The target was a putative peptidoglycan binding domain-containing protein from Bacillaceae.

Target sequence: MKEGGGYGGYNDRYIDLRVDDHPRPIEELIRLYQLRQLYFEKPRPEKVAAIEGTVKEEVAAHLVRLGYLSKERSADREALHEALTVYIHTENFEERQVEKGKIDLDVLQYMKQQPSPNEVG

Starting nanobody, numbered sequentially along its chain: QVQLQESGGGTVQPGGSLKLSCSAAPESMKSLLIVGWFRQAPGQEREFVAGIMWRRGRGYYADSVKGRFTISRDNAMNAVYLQMNSVKAEDTAVYYCAAARVVNDLPRPEYYDYWGQGTQVTVSS

Modelled complex:
């Protein structure tokens, strides 16, 4: 059960592929494959989007849902940027970090798939 | 209401080691996203030391303690630890465990909702 903790690096990105006991093993393997891509591949330029309009609403809503940002601060661009940065570092997605004001849409898609902290228990 | 309990404080020689613990009831710990340590020396403001994201176990550190202190968690014991190595005189302070349900801004104490009573760490020759 020990995970790599502390400062990041490739060792912190270990993916446990043992899914025999998972309720939905094929879906979990797909998720693990997506994680491998997020951990080790750079953003594709065509998948990088400005955090404006609908994208901004989605990024803000999911960062709030995941507990990285309070609803009261979600309209503040600087707070949103800081929350996204913490999320990226917490999830070990440093290879996917892009310039301020933009997001890798593969990161956003993964963020949308994550259960709320309360759901996992 | 989350109640945090610190333990492990005391006196230690410069260069020595000390381990602080912070715990809460198991159901309380599940609702938290960040647990961290702050410290306050006399006449100074509370200063962020280290924090750990409960979901991923990812630790964050103030520059002044990087490489010397390690934050960790133990899910079975519902506890967070701060291992203090190579301690210096300037590490002398009351150390507070703090926690929040929403992260907001890691080093800012005003964003932490729950606080322990504090435990004294004294580094003296």
């Amino acid at each position: 059960m020990k995970e790599g903790g502390g400062y990041g690096g490739y060792n912190d990105r270990y993916i446990d592929l043992r899914v025999d006991d998972h309720p939905r093993p094929i879906e979990e393997l797909i998720r693990l494959y997506q994680l491998r891509q997020l951990y080790f591949e750079k953003p594709r330029p065509e998948k990088v989007a400005a955090i404006e309009g609908t994208v901004k609403e989605e990024v803000a809503a999911h960062l709030v849902r995941l507990g990285y940002l309070s609803k009261e601060r979600s309209a503040d661009r600087e707070a949103l940027h800081e929350a996204l940065t913490v999320y990226i570092h917490t999830e070990n997605f440093e290879e996917r970090q892009v310039e301020k004001g933009k997001i890798d849409l593969d990161v956003l898609q993964y963020m949308k798939q994550q259960p709320s902290p309360n759901e996992v228990g | 209401q989350v109640q945090l309990q610190e333990s492990g404080g005391g006196t230690v020689q410069p260069g020595g080691s000390l381990k602080l613990s912070c715990s809460a009831a198991p159901e309380s710990m599940k609702s938290l996203l960040i647990v961290g340590w702050f410290r306050q020396a006399p006449g100074q403001e509370r200063e962020f030391v280290a924090g750990i994201m409960w979901r991923r176990g990812r630790g964050y550190y103030a520059d002044s303690v990087k490489g010397r202190f390690t934050i960790s968690r133990d899910n079975a014991m519902n506890a967070v630890y701060l291992q203090m190595n190579s301690v210096k005189a300037e590490d002398t302070a009351v150390y507070y465990c703090a926690a929040a349900r929403v992260v907001n801004d890691l080093p800012r104490p005003e964003y932490y909702d729950y606080w322990g009573q504090g435990t004294q760490v004294t580094v003296s020759s």

All structures and binding effects described here were computed, not measured.

## Mutant 1

Arg58Asp+Asp105Trp decreased predicted affinity. In the binder's CDR2, Arg58 had formed a salt bridge with target Glu94 and hydrogen bonds to target Asn92 and the His89 backbone, while Asp105 in CDR3 only grazed target Arg73. The mutant could not be placed reliably, but an acid facing Glu94 would plausibly be repelled.

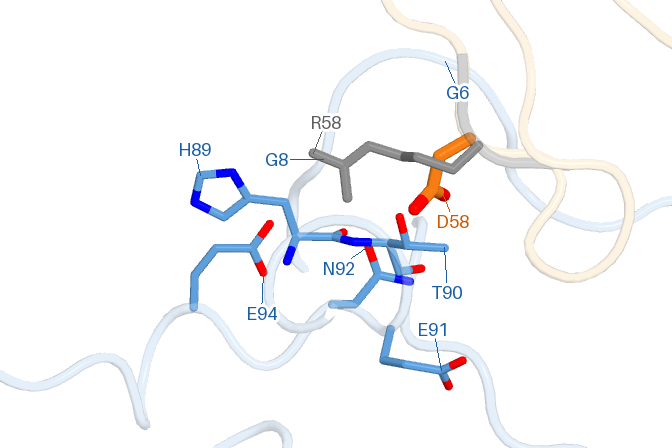
Arg58Asp overlaid on the incumbent near target His89, Asn92 and Glu94, with the old side chain gray, the new one orange and target residues blue. The close-ups each come from a single predicted structure, whose polar contacts are dashed; the text goes by what most predictions agree on, which may be fewer bonds.

## Mutant 2

Predicted affinity fell with Arg56Ile+Val102Phe. Binder Arg56 had paired with target Glu91 and hydrogen-bonded to target Tyr39 and the Thr90 backbone, which an isoleucine side chain cannot do. Binder Val102 had rested against target Leu69 and Ser70, where a ring may be too bulky. Without a dependable pose, both explanations remained tentative.

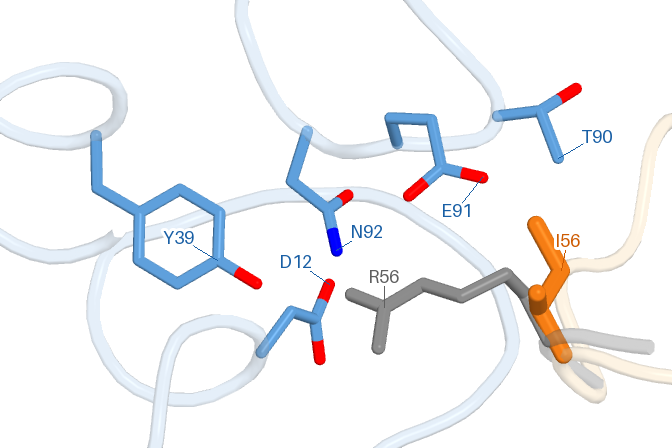
Arg56Ile overlaid near target Tyr39, Thr90 and Glu91.

## Mutant 3

Arg58His+Tyr111Trp lowered predicted affinity, leaving the starting design as the incumbent. Histidine, shorter than arginine and mostly neutral, probably could not maintain the salt bridge to target Glu94. Binder Tyr111 had lain against target Arg73, but the model was too uncertain to show whether tryptophan did likewise.

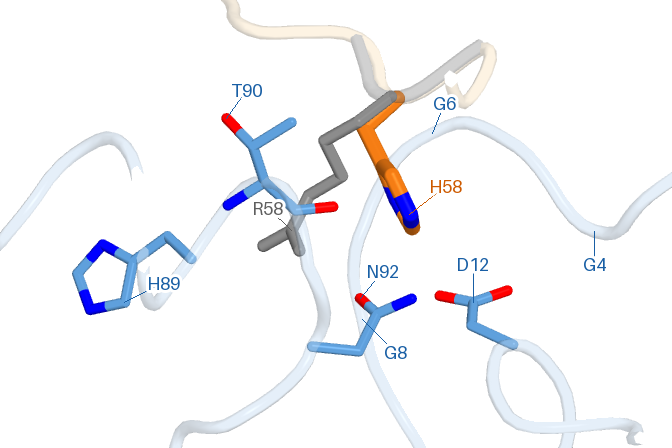
Arg58His overlaid near target His89, Thr90 and Asn92.

## Mutant 4

With Leu33Met+Arg58Lys, predicted affinity increased greatly, and this mutant became the incumbent. In CDR1, Leu33 had touched target Gly67 and Pro117, whereas Met33 met Gly67 and Tyr68. Lys58 kept arginine's bonds to target His89, Asn92 and Glu94. Target Tyr68 also gained packing from binder Val103 and a backbone-to-backbone hydrogen bond with binder Asn104. A closer fit around this target loop may explain the gain, though neither mutation was tested alone.

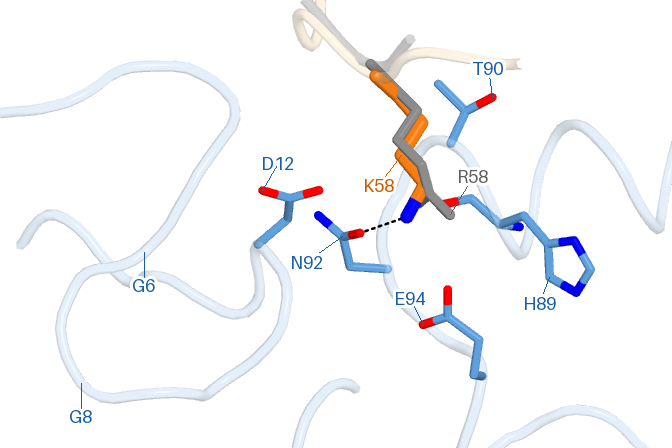
Arg58Lys beside target His89, Thr90, Asn92 and Glu94.

## Mutant 5

Leu32Phe+Leu106Tyr raised predicted affinity, and both mutations were carried forward. Binder residue 32 made no lasting target contact before or after, and Tyr106 leaned on Val86 in a target helix, as leucine had. A backbone hydrogen bond between binder Asn104 and target Arg73 disappeared. These contacts did not explain the improvement.

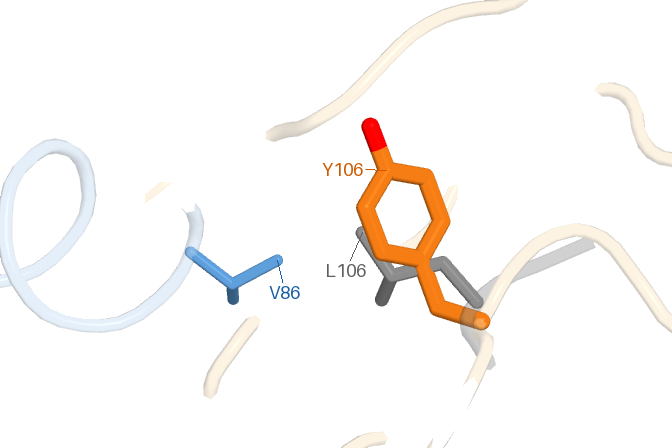
Leu106Tyr beside target Val86.

## Mutant 6

Met33Leu+Asn104Tyr brought a large decrease in predicted affinity. Met33 had covered target Leu66, Gly67 and Tyr68, while Asn104 had hydrogen-bonded to target Tyr68, Ser70 and Arg73. No trustworthy pose emerged. Tyrosine may have been too large for that polar site, and the return to Leu33 may have added to the cost.

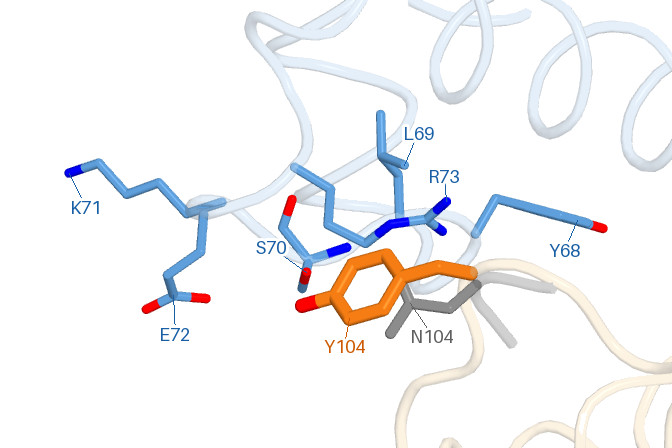
Asn104Tyr overlaid near target Tyr68, Ser70 and Arg73.

## Mutant 7

For Asn104Thr+Tyr111Glu, predicted affinity dropped sharply. Both original residues had hydrogen-bonded to target Arg73, and Tyr111 had also packed against it. The new arrangement was unresolved, but threonine may have lacked asparagine's reach, and glutamate offered a complementary charge without the ring's packing surface.

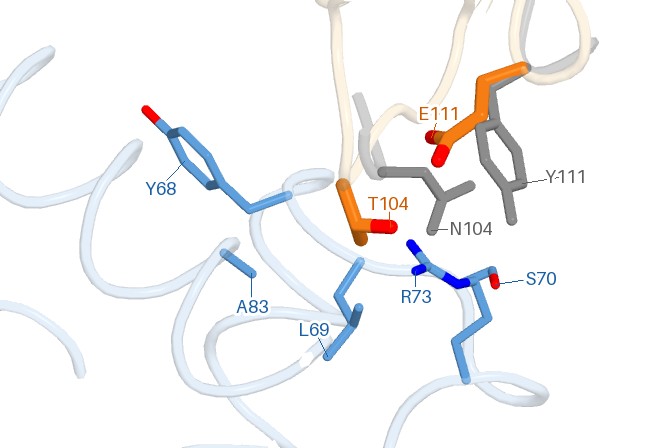
Asn104Thr+Tyr111Glu overlaid near target Tyr68, Ser70 and Arg73.

## Mutant 8

Val103Met+Asp105Arg greatly decreased predicted affinity. Val103 had touched target Tyr68 and shared a backbone hydrogen bond with target Gly67. Asp105 had sat near the like charge of target Glu82, so arginine might have been expected to help. Perhaps the longer side chains disturbed CDR3, although no reliable complex was available to confirm this.

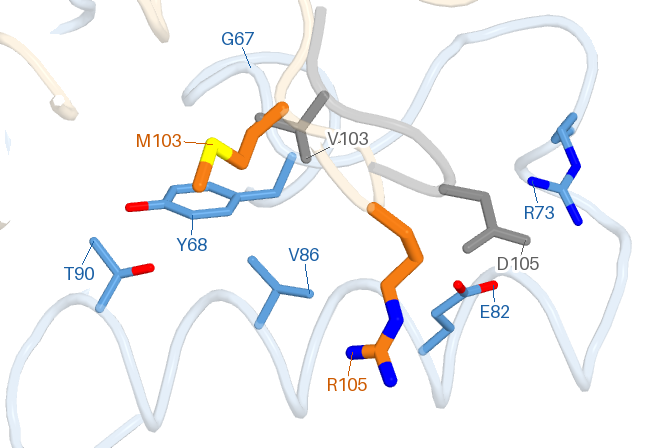
Val103Met+Asp105Arg with target Gly67, Tyr68, Arg73 and Glu82.

## Mutant 9

Predicted affinity fell steeply with Arg56Tyr+Lys58Glu. Tyr56 lay against target Thr90, and Glu58 against target His89 and Thr90, but the salt bridges to target Glu91 and Glu94 were gone, as was the hydrogen bond to Asn92. Packing apparently could not replace positive charge along this acidic stretch.

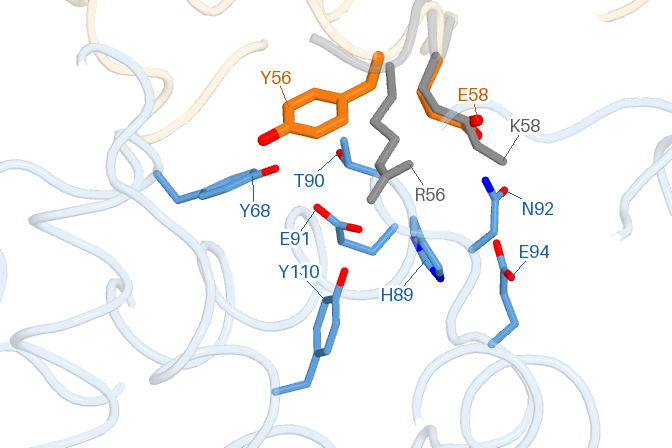
Arg56Tyr+Lys58Glu with target Thr90, Glu91, Asn92 and Glu94.

## Mutant 10

Met53Ile+Arg55Tyr increased predicted affinity and gave a new incumbent. In CDR2, Arg55 had only brushed target Glu91 and Gln114. Tyr55 hydrogen-bonded to target Tyr68 and Glu91 and nestled against Tyr68 and Pro117. Ile53 kept methionine's contact with target Thr90 but not Tyr68, and binder Lys58 lost its salt bridge to target Glu94. Tyrosine's ring and hydroxyl plausibly outweighed these losses, though its effect was not isolated.

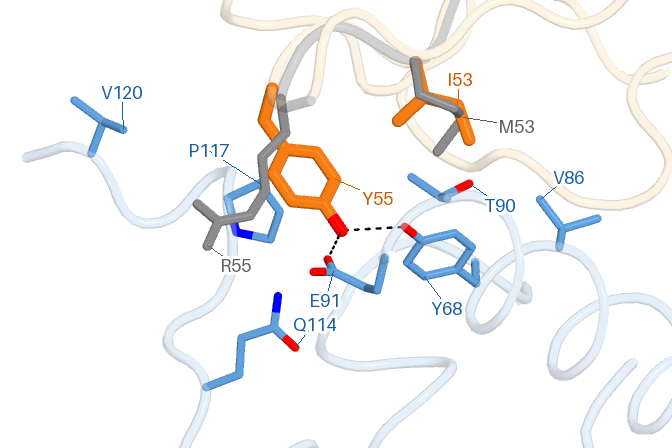
Met53Ile+Arg55Tyr with target Tyr68, Thr90, Glu91 and Pro117.

## Mutant 11

Phe32His+Arg101Val cut predicted affinity severely. Both original residues had made only glancing contact with target Asn118, as had Arg101 with target Gly67. The mutant had no well-defined pose, and such marginal contacts did not account for so large a loss.

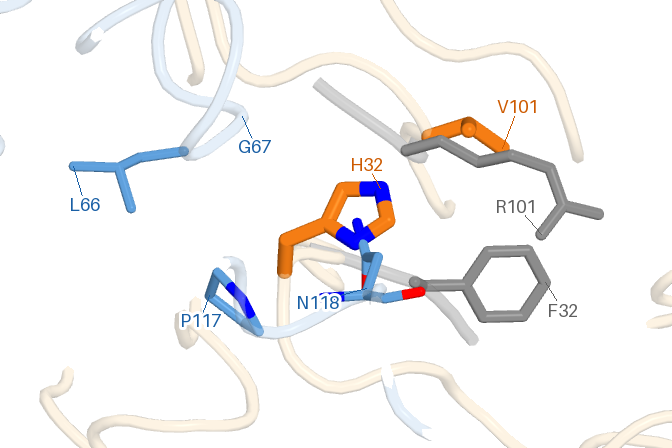
Phe32His+Arg101Val overlaid near target Gly67 and Asn118.

## Mutant 12

After Val102Tyr+Asn104Leu, predicted affinity was far below the incumbent's. Binder residue 102 shifted from target Leu69 and Ser70 to Gly67. Leu104 took up packing against Leu69 and Ser70 but made none of asparagine's hydrogen bonds, suggesting that nonpolar contact was a poor substitute on this loop.

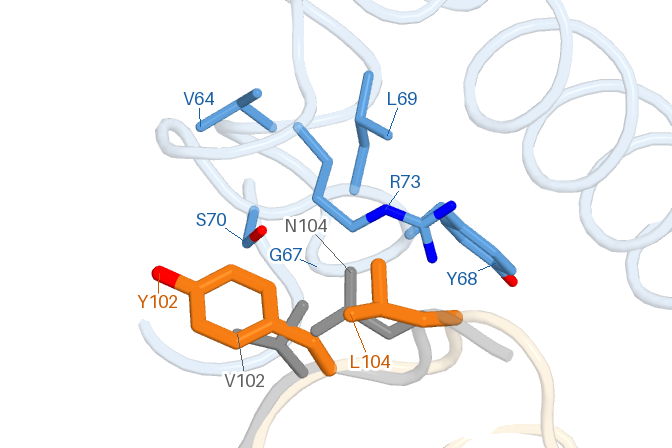
Val102Tyr+Asn104Leu with target Gly67, Leu69, Ser70 and Arg73.

## Mutant 13

Lys58Leu+Asn104Val strongly decreased predicted affinity. Lys58 had hydrogen-bonded to target Asn92 and the His89 backbone, and Asn104 to target Tyr68, Ser70 and Arg73. The mutant's placement was uncertain, but two nonpolar side chains probably weakened the hold of CDR2 and CDR3 at once.

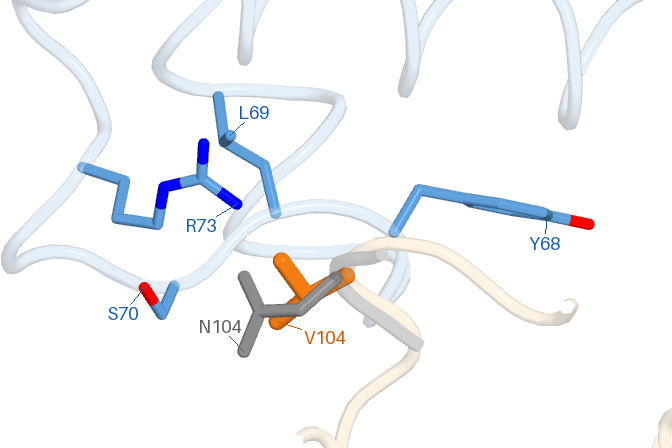
Asn104Val with target Tyr68, Ser70 and Arg73.

## Mutant 14

Predicted affinity declined with Tyr55Asn+Asn104Asp. Asn55 lost tyrosine's bonds to target Tyr68 and Glu91 and scarcely reached Pro117. Asp104 kept the hydrogen bonds to target Tyr68 and Ser70 and formed a salt bridge with Arg73. However, binder Tyr111 lost its hydrogen bond to that arginine, and binder Tyr60 its packing against target His89. The new charge pair seemingly did not cover these losses.

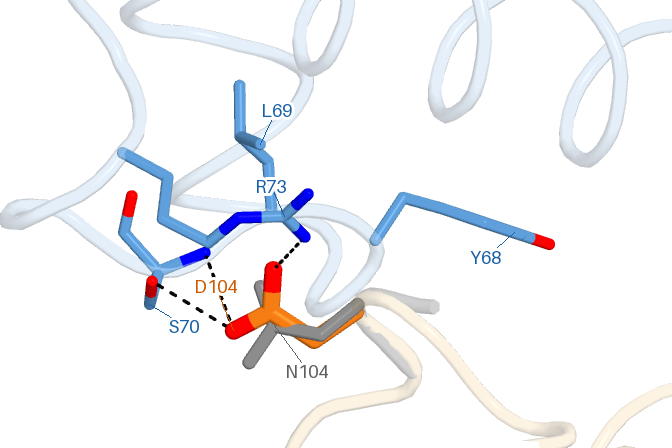
Asn104Asp beside target Tyr68, Ser70 and Arg73.

## Mutant 15

Tyr55Ser+Tyr106Ile reduced predicted affinity. Ser55 held no persistent target contact, whereas Ile106 still touched target Val86 and binder Lys58 gained packing against target His89. Losing tyrosine's reach to target Tyr68, Glu91 and Pro117 was the likelier cause, although Ile106 may have contributed.

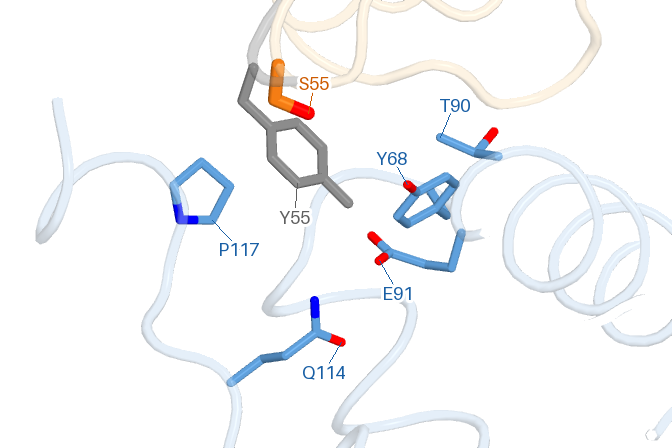
Tyr55Ser with target Tyr68, Glu91 and Pro117.

## Mutant 16

Ser31Ile+Asn104Asp produced a large fall in predicted affinity. Binder residue 31 skimmed target Asn118 in either form. Asp104 again bonded to target Ser70 and Arg73, and binder Tyr111 again lost its hydrogen bond to Arg73, perhaps through competition with aspartate. This time the backbone bond to target Tyr68 also vanished, which may have deepened the loss.

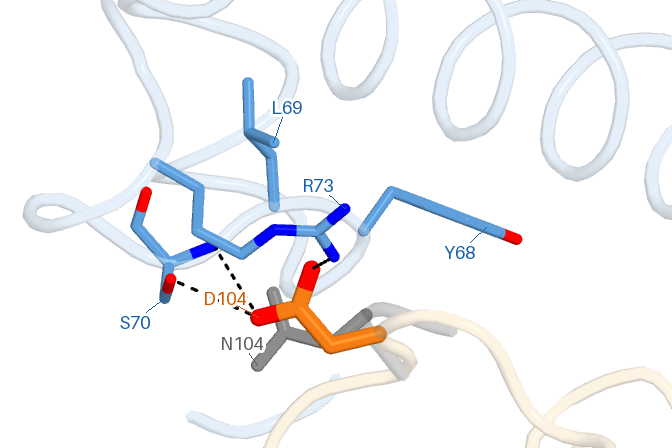
Asn104Asp with target Tyr68, Leu69, Ser70 and Arg73.

## What the target wants

The best design was mutant 10, with far higher predicted affinity than the start and a confidently modelled interface. It carried Leu32Phe+Leu33Met+Met53Ile+Arg55Tyr+Arg58Lys+Leu106Tyr.

Final sequence: QVQLQESGGGTVQPGGSLKLSCSAAPESMKSFMIVGWFRQAPGQEREFVAGIIWYRGKGYYADSVKGRFTISRDNAMNAVYLQMNSVKAEDTAVYYCAAARVVNDYPRPEYYDYWGQGTQVTVSS

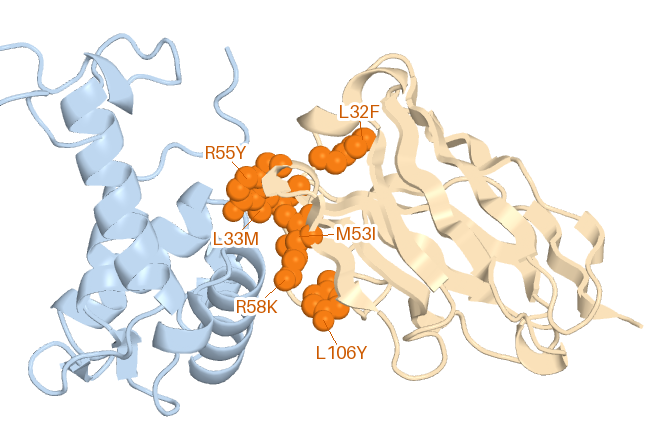
The final complex, with the target pale blue, the binder pale orange and side chains that differ from the start as orange spheres.

Because mutations came in pairs, preferences at single positions remained inferences. Along the target stretch from His89 to Glu94, the predictions favored positive side chains in CDR2, namely Arg56 and Lys58. Beside them, binder Ile53 and Tyr60 met target Thr90, and an aromatic hydrogen-bonding residue, Tyr55, linked target Glu91, Tyr68 and Pro117.

On the target loop from Gly67 to Ser70, they favored a binder with flexible, nonpolar Met33, compact valines at 102 and 103, and a small neutral amide, Asn104. Binder Tyr106 and Tyr111 supplied aromatic packing against target Val86 and Arg73, respectively.

The predictions argued against removing the binder's positive charges at 56 and 58, shrinking Tyr55, or enlarging the two valines. Every mutant that replaced Asn104 lost predicted affinity, even with the similarly shaped aspartate. Changing binder Phe32 and Arg101 together was also costly, so sparse contact did not make a position safe to alter.